A surface that mixes greasy and charged side chains is awkward to bind, because covering the former risks burying the latter without partners. That was the problem posed by this site on a bacterial AraC effector-binding domain-containing protein. All structures and binding effects here were computed, so however believable, they remain unmeasured.

Target: MGENRMVSIRIERKEAFNVIGAKTWIPGTDNNAFGEFWKRCHQEGDIEKIKKFNTMKKSSQTKSAILGLSCTEKDPSVRSFYFYIAVETDEISNQGEYEVYRVKPYEWAIFTCDGHDINALMECEMHAWAEWLPNNSLYEHDNGPELEVYFDENKIEYWLPIRRKEQ

Starting 73-residue minibinder: SEKEKVLEAMENPKYAKALKRILEYMAKRNEELKKIKIEEIKSPEDLREKFEEYWPIIIDASGILGFIFLRKI

Predicted complex (target, then binder):
């Protein structure tokens, strides 16, 4: 059903921005951890609480989207990282159980596919890693967080940090 | 197991092609995986053998399979 989804791509330079959200540790061997964390956050009302920190901002980079942010802070020899369910915010300090993370300025390859489900996200990620990066003569993967960006319009984007290859 | 999920995905030609290209990308950036001669991978069986042989290194390489198969499935 979704096997013929079209993946489109754009490149955009984005300014730094803060996100605030619920944080969890993703162990490299637990492939259920993402779904369980999303489910828990929905069940505990975290999504609604987190959304309240998404206020009007001078320089919004992700507007009112709900974000899944995968950090690159893991040890390369241990495939584990922190994951946030978050929104963009003007907050600079943690708020109760919710933690602020600062996304640095990056150039982003932004992959878009129709739908809000895991299959749409998987198609974007497969295209990025199997087609776009290996065939790209100008850009390589940059060391930064990766984003799943969920818009209200039933649209998902996958944001991959990139940089120009050295010549 | 996570290895079994990746190996099972190789039965789908679309995913086998994708996994080979991901391995090529990792091999350019990872010192242990650079030893893999990608040009010698001619068949699905060759690909499976490399994933099995190098699995500890592949699973530990920065994030790629985890984002696609191991952490988001």
């Amino acid at each position: 059903m979704g096997e013929n989804r079209m993946v489109s791509i754009r490149i955009e330079r984005k300014e730094a921005f803060n996100v605030i959200g619920a944080k969890t540790w993703i162990p490299g061997t637990d492939n259920n951890a993402f779904g369980e964390f999303w489910k828990r956050c929905h069940q505990e009302g975290d999504i609604e609480k987190i959304k309240k920190f998404n206020t009007m901002k001078k320089s919004s980079q992700t507007k009112s989207a709900i974000l899944g942010l995968s950090c690159t802070e893991k040890d390369p020899s241990v495939r584990s990282f922190y994951f946030y369910i978050a929104v963009e915010t003007d907050e600079i300090s943690n708020q109760g159980e919710y933690e602020v993370y600062r996304v640095k300025p990056y150039e982003w390859a932004i992959f878009t596919c129709d739908g809000h489900d895991i299959n749409a996200l998987m198609e974007c990620e497969m295209h990025a890693w199997a087609e776009w990066l290996p065939n790209n003569s100008l850009y390589e993967h940059d060391n930064g967080p990766e984003l799943e960006v969920y818009f209200d319009e039933n649209k998902i984007e996958y944001w991959l940090p990139i940089r120009r290859k050295e010549q | 197991s996570e290895k079994e999920k990746v190996l099972e995905a190789m039965e789908n030609p679309k995913y086998a092609k994708a996994l080979k290209r991901i391995l090529e990308y990792m091999a350019k950036r990872n010192e242990e995986l650079k030893k893999i001669k990608i040009e010698e991978i001619k068949s699905p069986e060759d690909l499976r053998e490399k994933f099995e042989e190098y699995w500890p290194i592949i699973i530990d390489a920065s994030g790629i399979l985890g984002f696609i198969f191991l952490r988001k499935i």

Each variant was built on the best design so far, the baseline. Mutated residues belong to the binder, and their contact partners to the target.

The first variant was Lys5→Leu + Arg21→Glu + Asp60→Glu + Ile68→Tyr. The starting design had no reliable placement, so the old residues had no assignable partners. The predicted effect on binding was a probable impairment. The variant was equally hard to place, leaving no structural explanation.

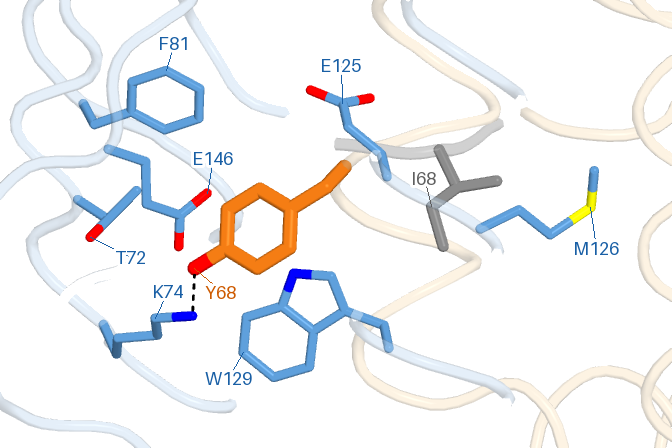
Ile68→Tyr near target Glu125, Met126 and Trp129, with the old side chain gray, the new one orange and target residues blue. Here and below, any dashes link polar atoms that lie close in one sampled model; the description keeps to bonds found in a majority of the models.

Gly66→Glu added an acid in helix 5, again with no known contacts to lose. Set against the baseline, its modelled binding was inferior. No dependable complex emerged to show why.

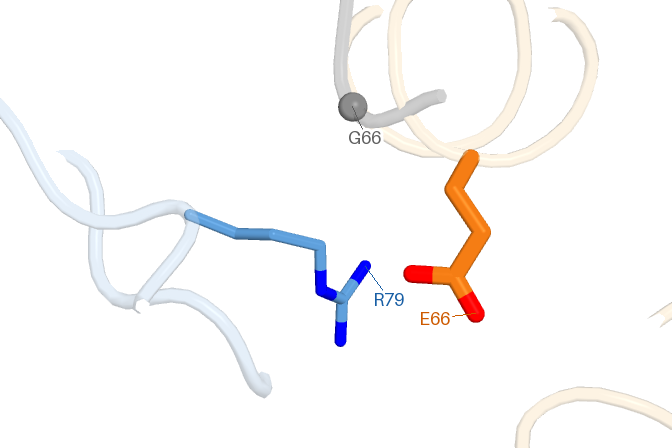
Gly66→Glu near target Arg79.

Phe67→Arg replaced the neighboring aromatic ring, whose partners were also unknown. It greatly strengthened the predicted association and became the baseline. The binder now had a defined position, with Arg67 lying against target Phe34 and forming a salt bridge to Glu146. Arginine probably suited this spot because its stem can cover a ring while its tip pairs with a carboxylate.

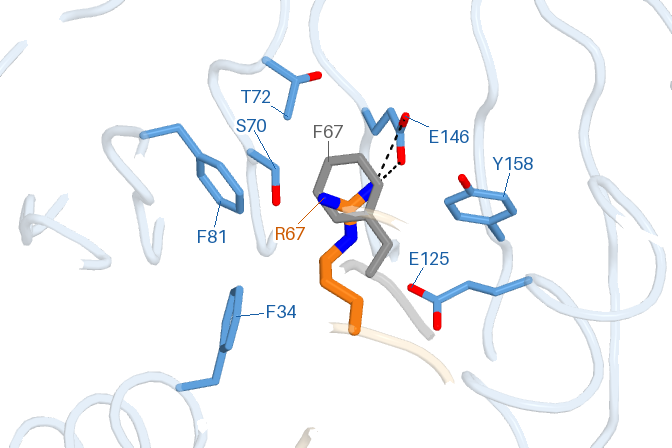
Phe67→Arg among target Phe34, Phe81 and Glu146.

In Asp60→Ser + Ser62→Asn + Arg71→Asn, Asp60 had paired with target Arg79, Ser62 had grazed Pro76 and Arg79, and Arg71 had contacted Phe34 and Ile118 while bridging Glu125 and Glu148. The modelling indicated a likely setback. Ser60 and Asn62 made only glancing contacts, and Asn71 rested on Asn31 and Phe34. Binder Lys72 picked up Glu125, but perhaps could not make up for the lost salt bridges.

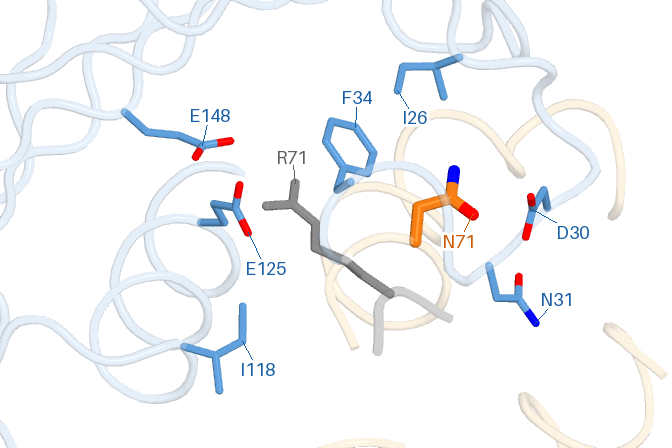
Arg71→Asn near target Phe34, Glu125 and Glu148.

Glu2→Tyr + Ala18→Met + Ile64→Thr + Ile68→Glu altered Glu2's polar links to target Asn31 and Arg79, Ala18's contact with Met126, and two isoleucines covering Glu125, Trp129 and Met126. Computed binding was far inferior to the baseline's, and the placement became uncertain. An acid beside target Glu125 was one plausible cause among several.

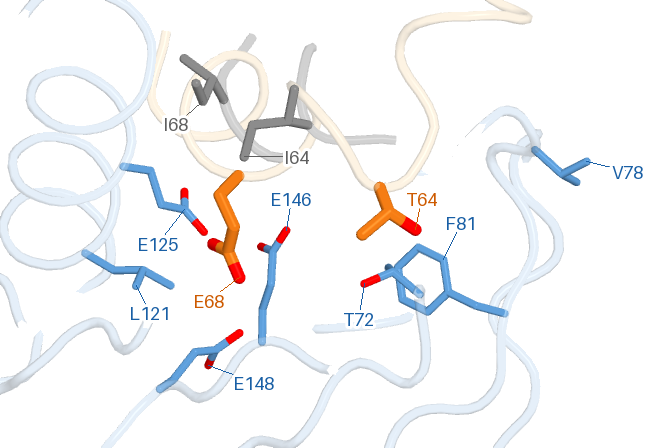
Ile68→Glu and Ile64→Thr overlaid on the earlier pose, near target Glu125 and Glu146.

Glu2→Pro + Tyr25→Phe + Asp60→Pro + Ser62→Ala changed both acids paired with target Arg79 and the lightly touching Ser62. Tyr25 had lain against Trp129, Leu133 and Pro134, hydrogen-bonding to the His141 backbone. The set sharply weakened the predicted association, leaving no trustworthy pose. Lost polar bonds or helices strained by proline could each have been responsible.

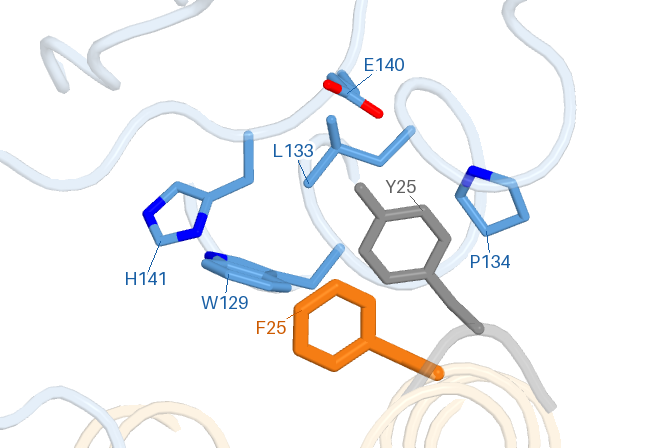
Tyr25→Phe overlaid on the earlier pose, near target Trp129, Leu133 and His141.

Glu2→Arg alone reversed the charge that had engaged target Asn31 and Arg79. The computed result was a probable major impairment, with no settled binding position. Trading attraction to Arg79 for repulsion was the simplest explanation.

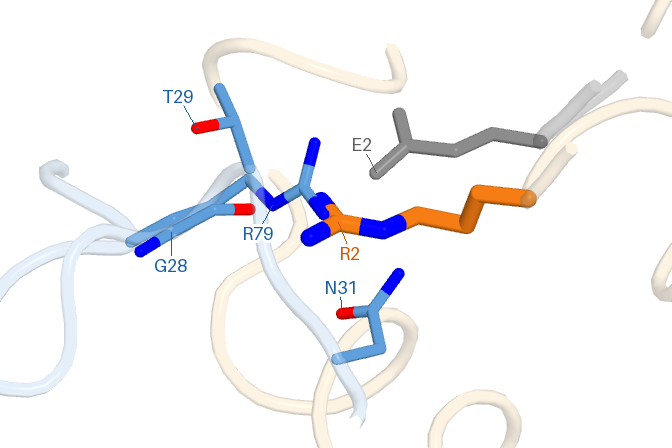
Glu2→Arg overlaid on the earlier pose, near target Asn31 and Arg79.

Ala18→Val enlarged a helix 2 residue that sat against target Met126. Compared with the baseline, it was predicted to bind much worse, and it could not be placed reliably. Together with the earlier methionine variant, this suggested little spare room there.

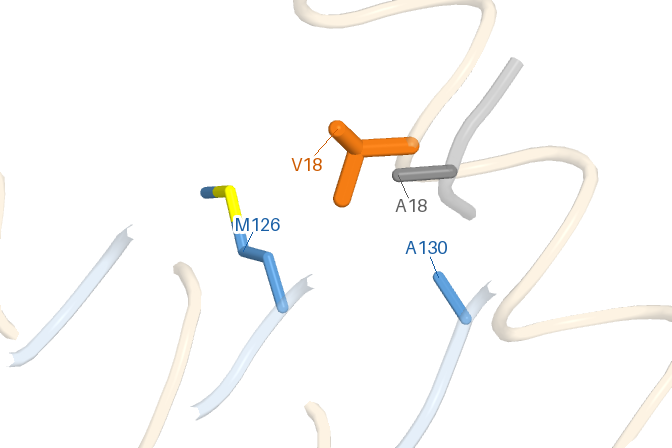
Ala18→Val beside target Met126 and Ala130.

Lys14→Arg exchanged one base for another at a salt bridge to target Glu123. It greatly weakened the modelled association, and the pose became doubtful. The contacts did not explain so large a response to so conservative a mutation.

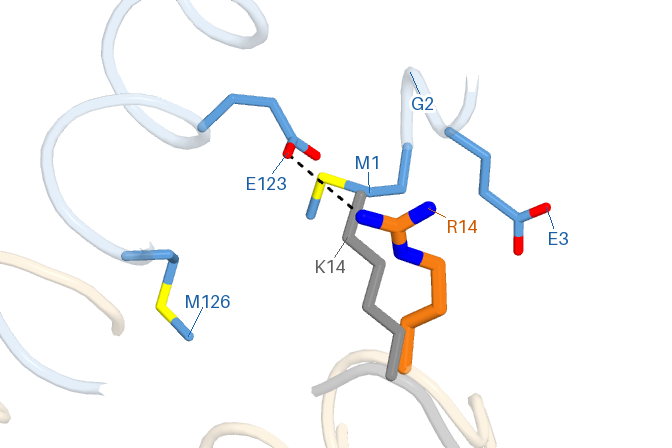
Lys14→Arg near target Glu3 and Glu123.

Glu2→Asp + Arg21→Asn + Tyr25→Phe + Ile59→Val trimmed four side chains. Glu2 and Tyr25 had the partners already described, Arg21 had engaged target Ala130, Glu131 and Asn135, and Ile59 had brushed Arg79. The prediction was a severe impairment, without a credible complex. A shorter acid or the missing tyrosine hydroxyl might have mattered, but neither was isolated.

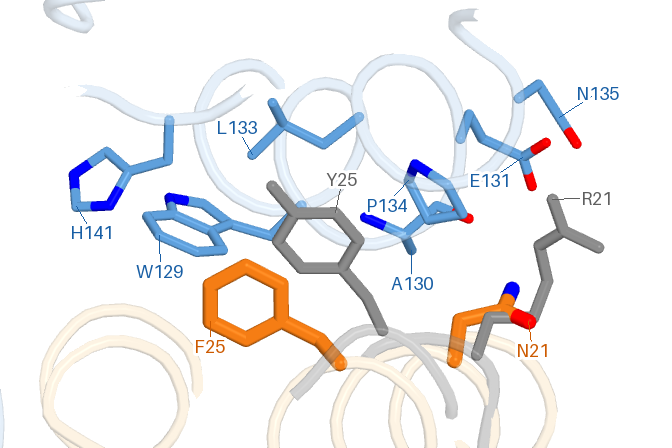
Tyr25→Phe and Arg21→Asn overlaid on the earlier pose, near target Ala130, Glu131 and His141.

In Tyr15→Phe + Ile59→Glu + Ile64→Val, the old residues had touched target Met126, Arg79 (faintly), and Glu125 and Trp129, respectively. Modelled binding fell short of the baseline's. Phe15 moved to Met1, Glu59 paired with Arg79, and Val64 kept only Trp129. Binder Lys14, Ala18 and Met26 also lost contacts, so a loosened helix 2 may have outweighed the new salt bridge.

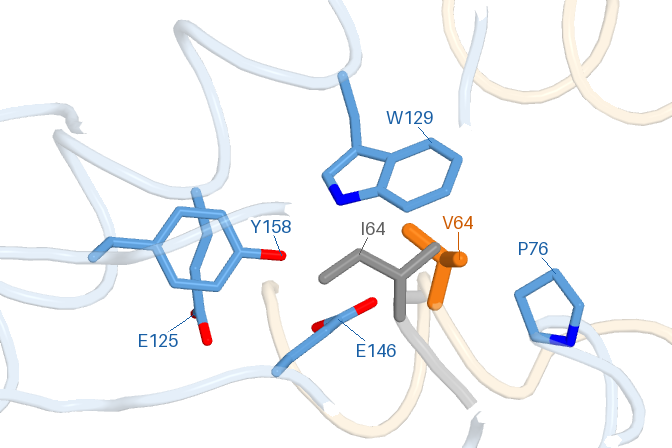
Ile64→Val near target Glu125 and Trp129.

Asp60→Glu + Arg67→Lys + Lys72→Arg preserved every charge. Asp60 had bridged to target Arg79, Arg67 had engaged Phe34 and Glu146, and Lys72 had skimmed Asn31, Asn32 and Gly35. The predicted association was much weaker. In a different pose, Glu60 had no stable partner, Lys67 lay on Trp129, and Arg72 reached Ile118, Leu121, Glu125 and Glu148. Side-chain shape apparently mattered as well as charge.

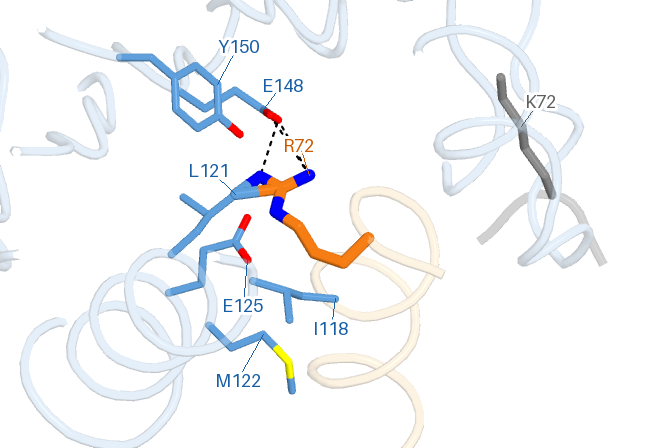
Lys72→Arg near target Ile118, Glu125 and Glu148, with the old binder overlaid on the new pose.

Glu2→Lys + Met26→Leu + Arg67→Val + Ile68→Phe affected the salt bridges to target Arg79 and Glu146, Met26's contact with Trp129, and Ile68's with Glu125 and Met126. The computed verdict was a probable heavy loss, with no clear placement. Reversing position 2 and removing Arg67 were both suspects, given the earlier single mutations.

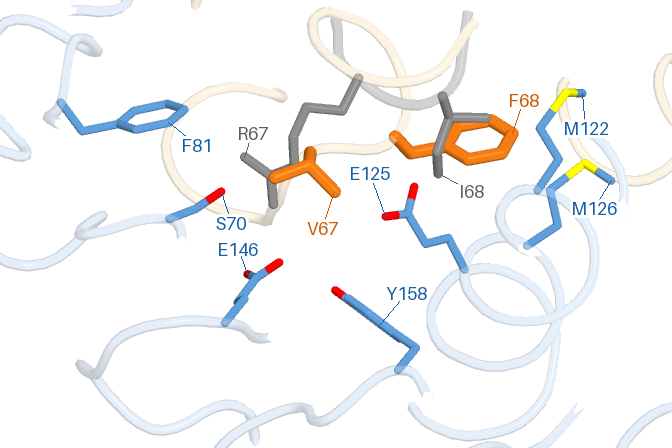
Arg67→Val and Ile68→Phe near target Phe81, Met126 and Glu146.

Asp60→Glu alone lengthened an acid paired with target Arg79 by one methylene. Its predicted binding was far below the baseline's. The pose shifted, Glu60 found no lasting partner, and binder Glu2, Tyr15 and Arg21 lost their respective contacts with Arg79, Met126 and Glu131. The extra length seemed poorly tolerated, which could also explain the earlier charge-preserving variant.

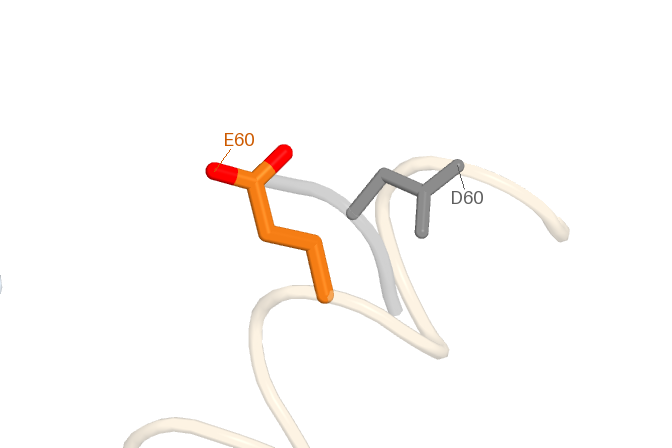
Asp60→Glu, with the old binder overlaid on the new pose and no target residue close enough to draw.

Tyr15→Phe + Arg29→Lys + Asp60→Glu involved the contacts with target Met126 and Arg79, plus Arg29, which had hydrogen-bonded to the His141 backbone close to the like-charged Arg163. It markedly weakened the computed association and left the pose unresolved. Glu60 could have accounted for this, so little was learned about the other two.

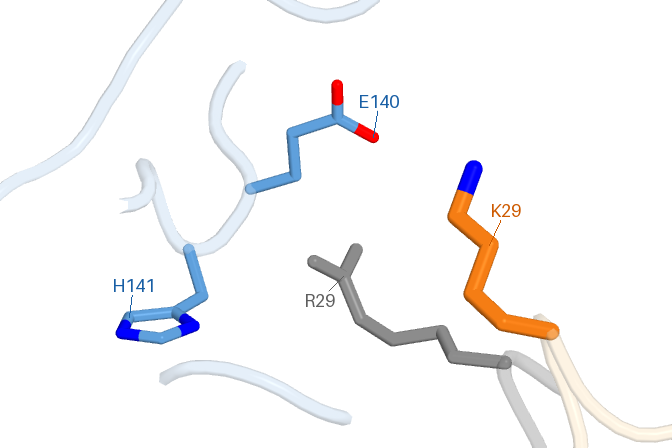
Arg29→Lys overlaid on the earlier pose, near target Glu140 and His141.

In Lys5→Arg + Lys14→Arg + Asp60→Asn + Ile64→Pro, Lys5 had lacked a steady partner, Lys14 and Asp60 had paired with target Glu123 and Arg79, and Ile64 had covered Glu125 and Trp129. The prediction was a large improvement, and all four were carried forward. Arg5 grazed Asn31, Arg14 kept Glu123 and added a hydrogen bond to Asn4, and Asn60 only skimmed Ser77 and Arg79. Pro64 lay against Trp129, while binder Ile68 gained Met122 and Trp129, and Ile59 settled onto Arg79.

Proline often suits the start of a helix and may have seated helix 5 better, though no mutation could be credited individually. Arg14 had done badly alone, so its effect evidently depended on context, and Asp60's salt bridge appeared dispensable here.

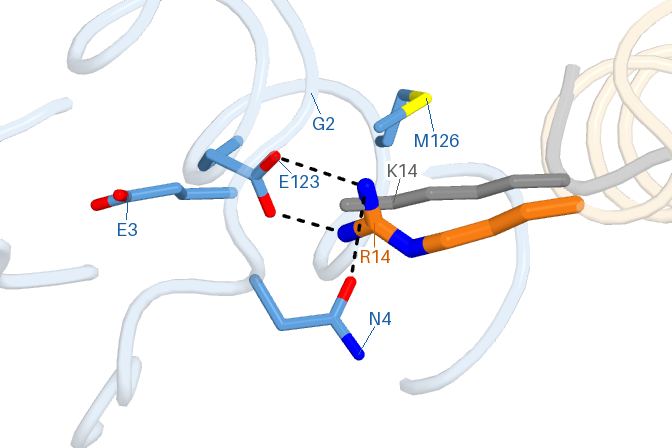
Lys14→Arg near target Asn4 and Glu123.

In Arg21→Asn + Ala61→His + Ile73→Gln, Arg21 had engaged target Ala130 and Glu131, Ala61 had brushed Ser77, and Ile73 had contacted Ile118. Modelled binding was superior, making this the new baseline. Asn21 kept the packing and backbone hydrogen bond at Ala130 without the salt bridge, while His61 and Gln73 retained their predecessors' partners. Binder Arg71 regained Ile118, but Tyr15 and Phe69 lost some methionine contacts, so the reason for the gain was unclear.

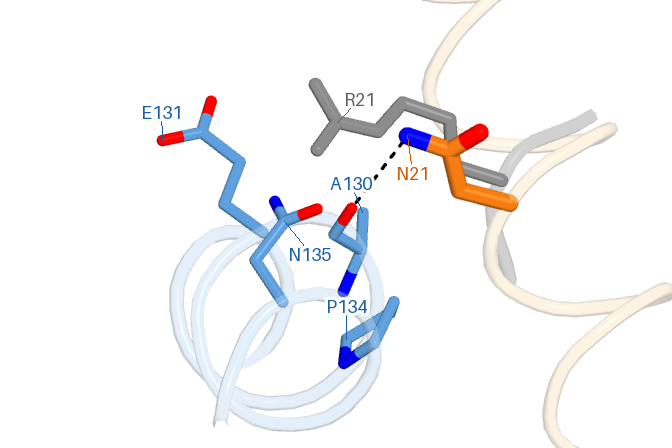
Arg21→Asn near target Ala130 and Glu131.

Tyr25→Arg replaced the ring that lay against target Trp129, Leu133 and Pro134 and bonded to the His141 backbone. It greatly weakened the predicted association, and no convincing pose remained. A flexible cation was presumably a poor fit for this hydrophobic patch. Both Phe25 variants had also fared badly, hinting that the hydroxyl mattered, although they carried other mutations.

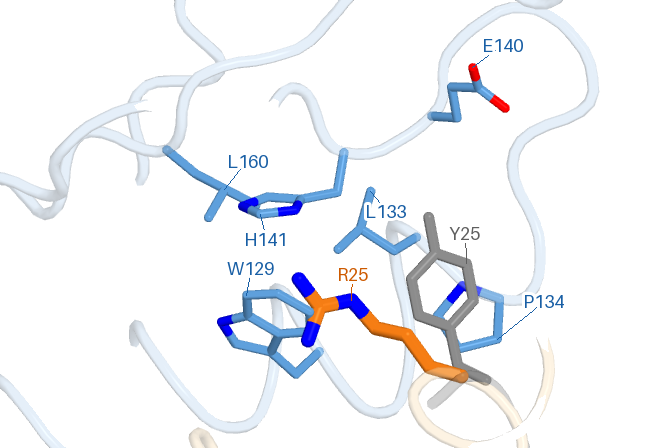
Tyr25→Arg overlaid on the earlier pose, near target Trp129, Leu133 and Pro134.

In Tyr15→Leu + His61→Ala + Lys72→Arg + Gln73→Ile, Tyr15 had contacted target Met1, Met126 and the Gly2 backbone, and His61 had grazed Ser77. Lys72 had held Asn31 and Asn32, and Gln73 had touched Ile118. The computed outcome was a probable large impairment. Ala61 still grazed Ser77, but Leu15 and Ile73 had no stable partners, and Arg72 swung to Met122, Glu123 and Met126. Binder Arg71 lost Ile118 and Glu148, suggesting that a rearranged tail contributed.

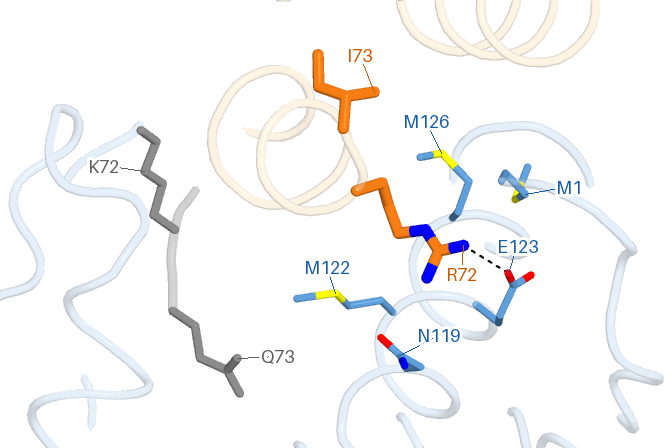
Lys72→Arg and Gln73→Ile near target Met122, Glu123 and Met126, with the old binder overlaid on the new pose.

The best design overall therefore carried Lys5→Arg + Lys14→Arg + Arg21→Asn + Asp60→Asn + Ala61→His + Ile64→Pro + Phe67→Arg + Ile73→Gln. It had a confidently modelled interface and was predicted to bind far better than the start.

Final sequence: SEKERVLEAMENPRYAKALKNILEYMAKRNEELKKIKIEEIKSPEDLREKFEEYWPIIINHSGPLGRIFLRKQ

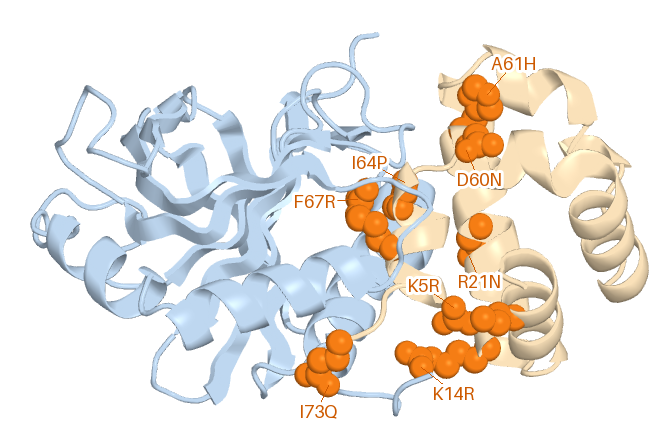
The final complex, with the target pale blue, the binder pale orange and side chains differing from the start as orange spheres.

The predictions favored a binder that covered the target's Met122, Met126 and Trp129 with Tyr15, a small Ala18, Ile22, Met26, Pro64 and Ile68, while Tyr25 supplied both a ring and a hydrogen bond beside Leu133 and His141. They also favored long bases for the target's acids. Arg67 had the clearest support, ending up against Phe81 and Glu146, while Arg71 met Glu125 and Glu148, Arg14 met Glu123, and Arg29 met Glu140. Target Arg79 was best served by an acid at binder position 2.

The single mutations argued against a positive charge at 2, extra bulk at 18, arginine at 25 and glutamate at 60 or 66. Even conservative swaps could unsettle the modelled complex, so each needed judging alongside the mutations that accompanied it.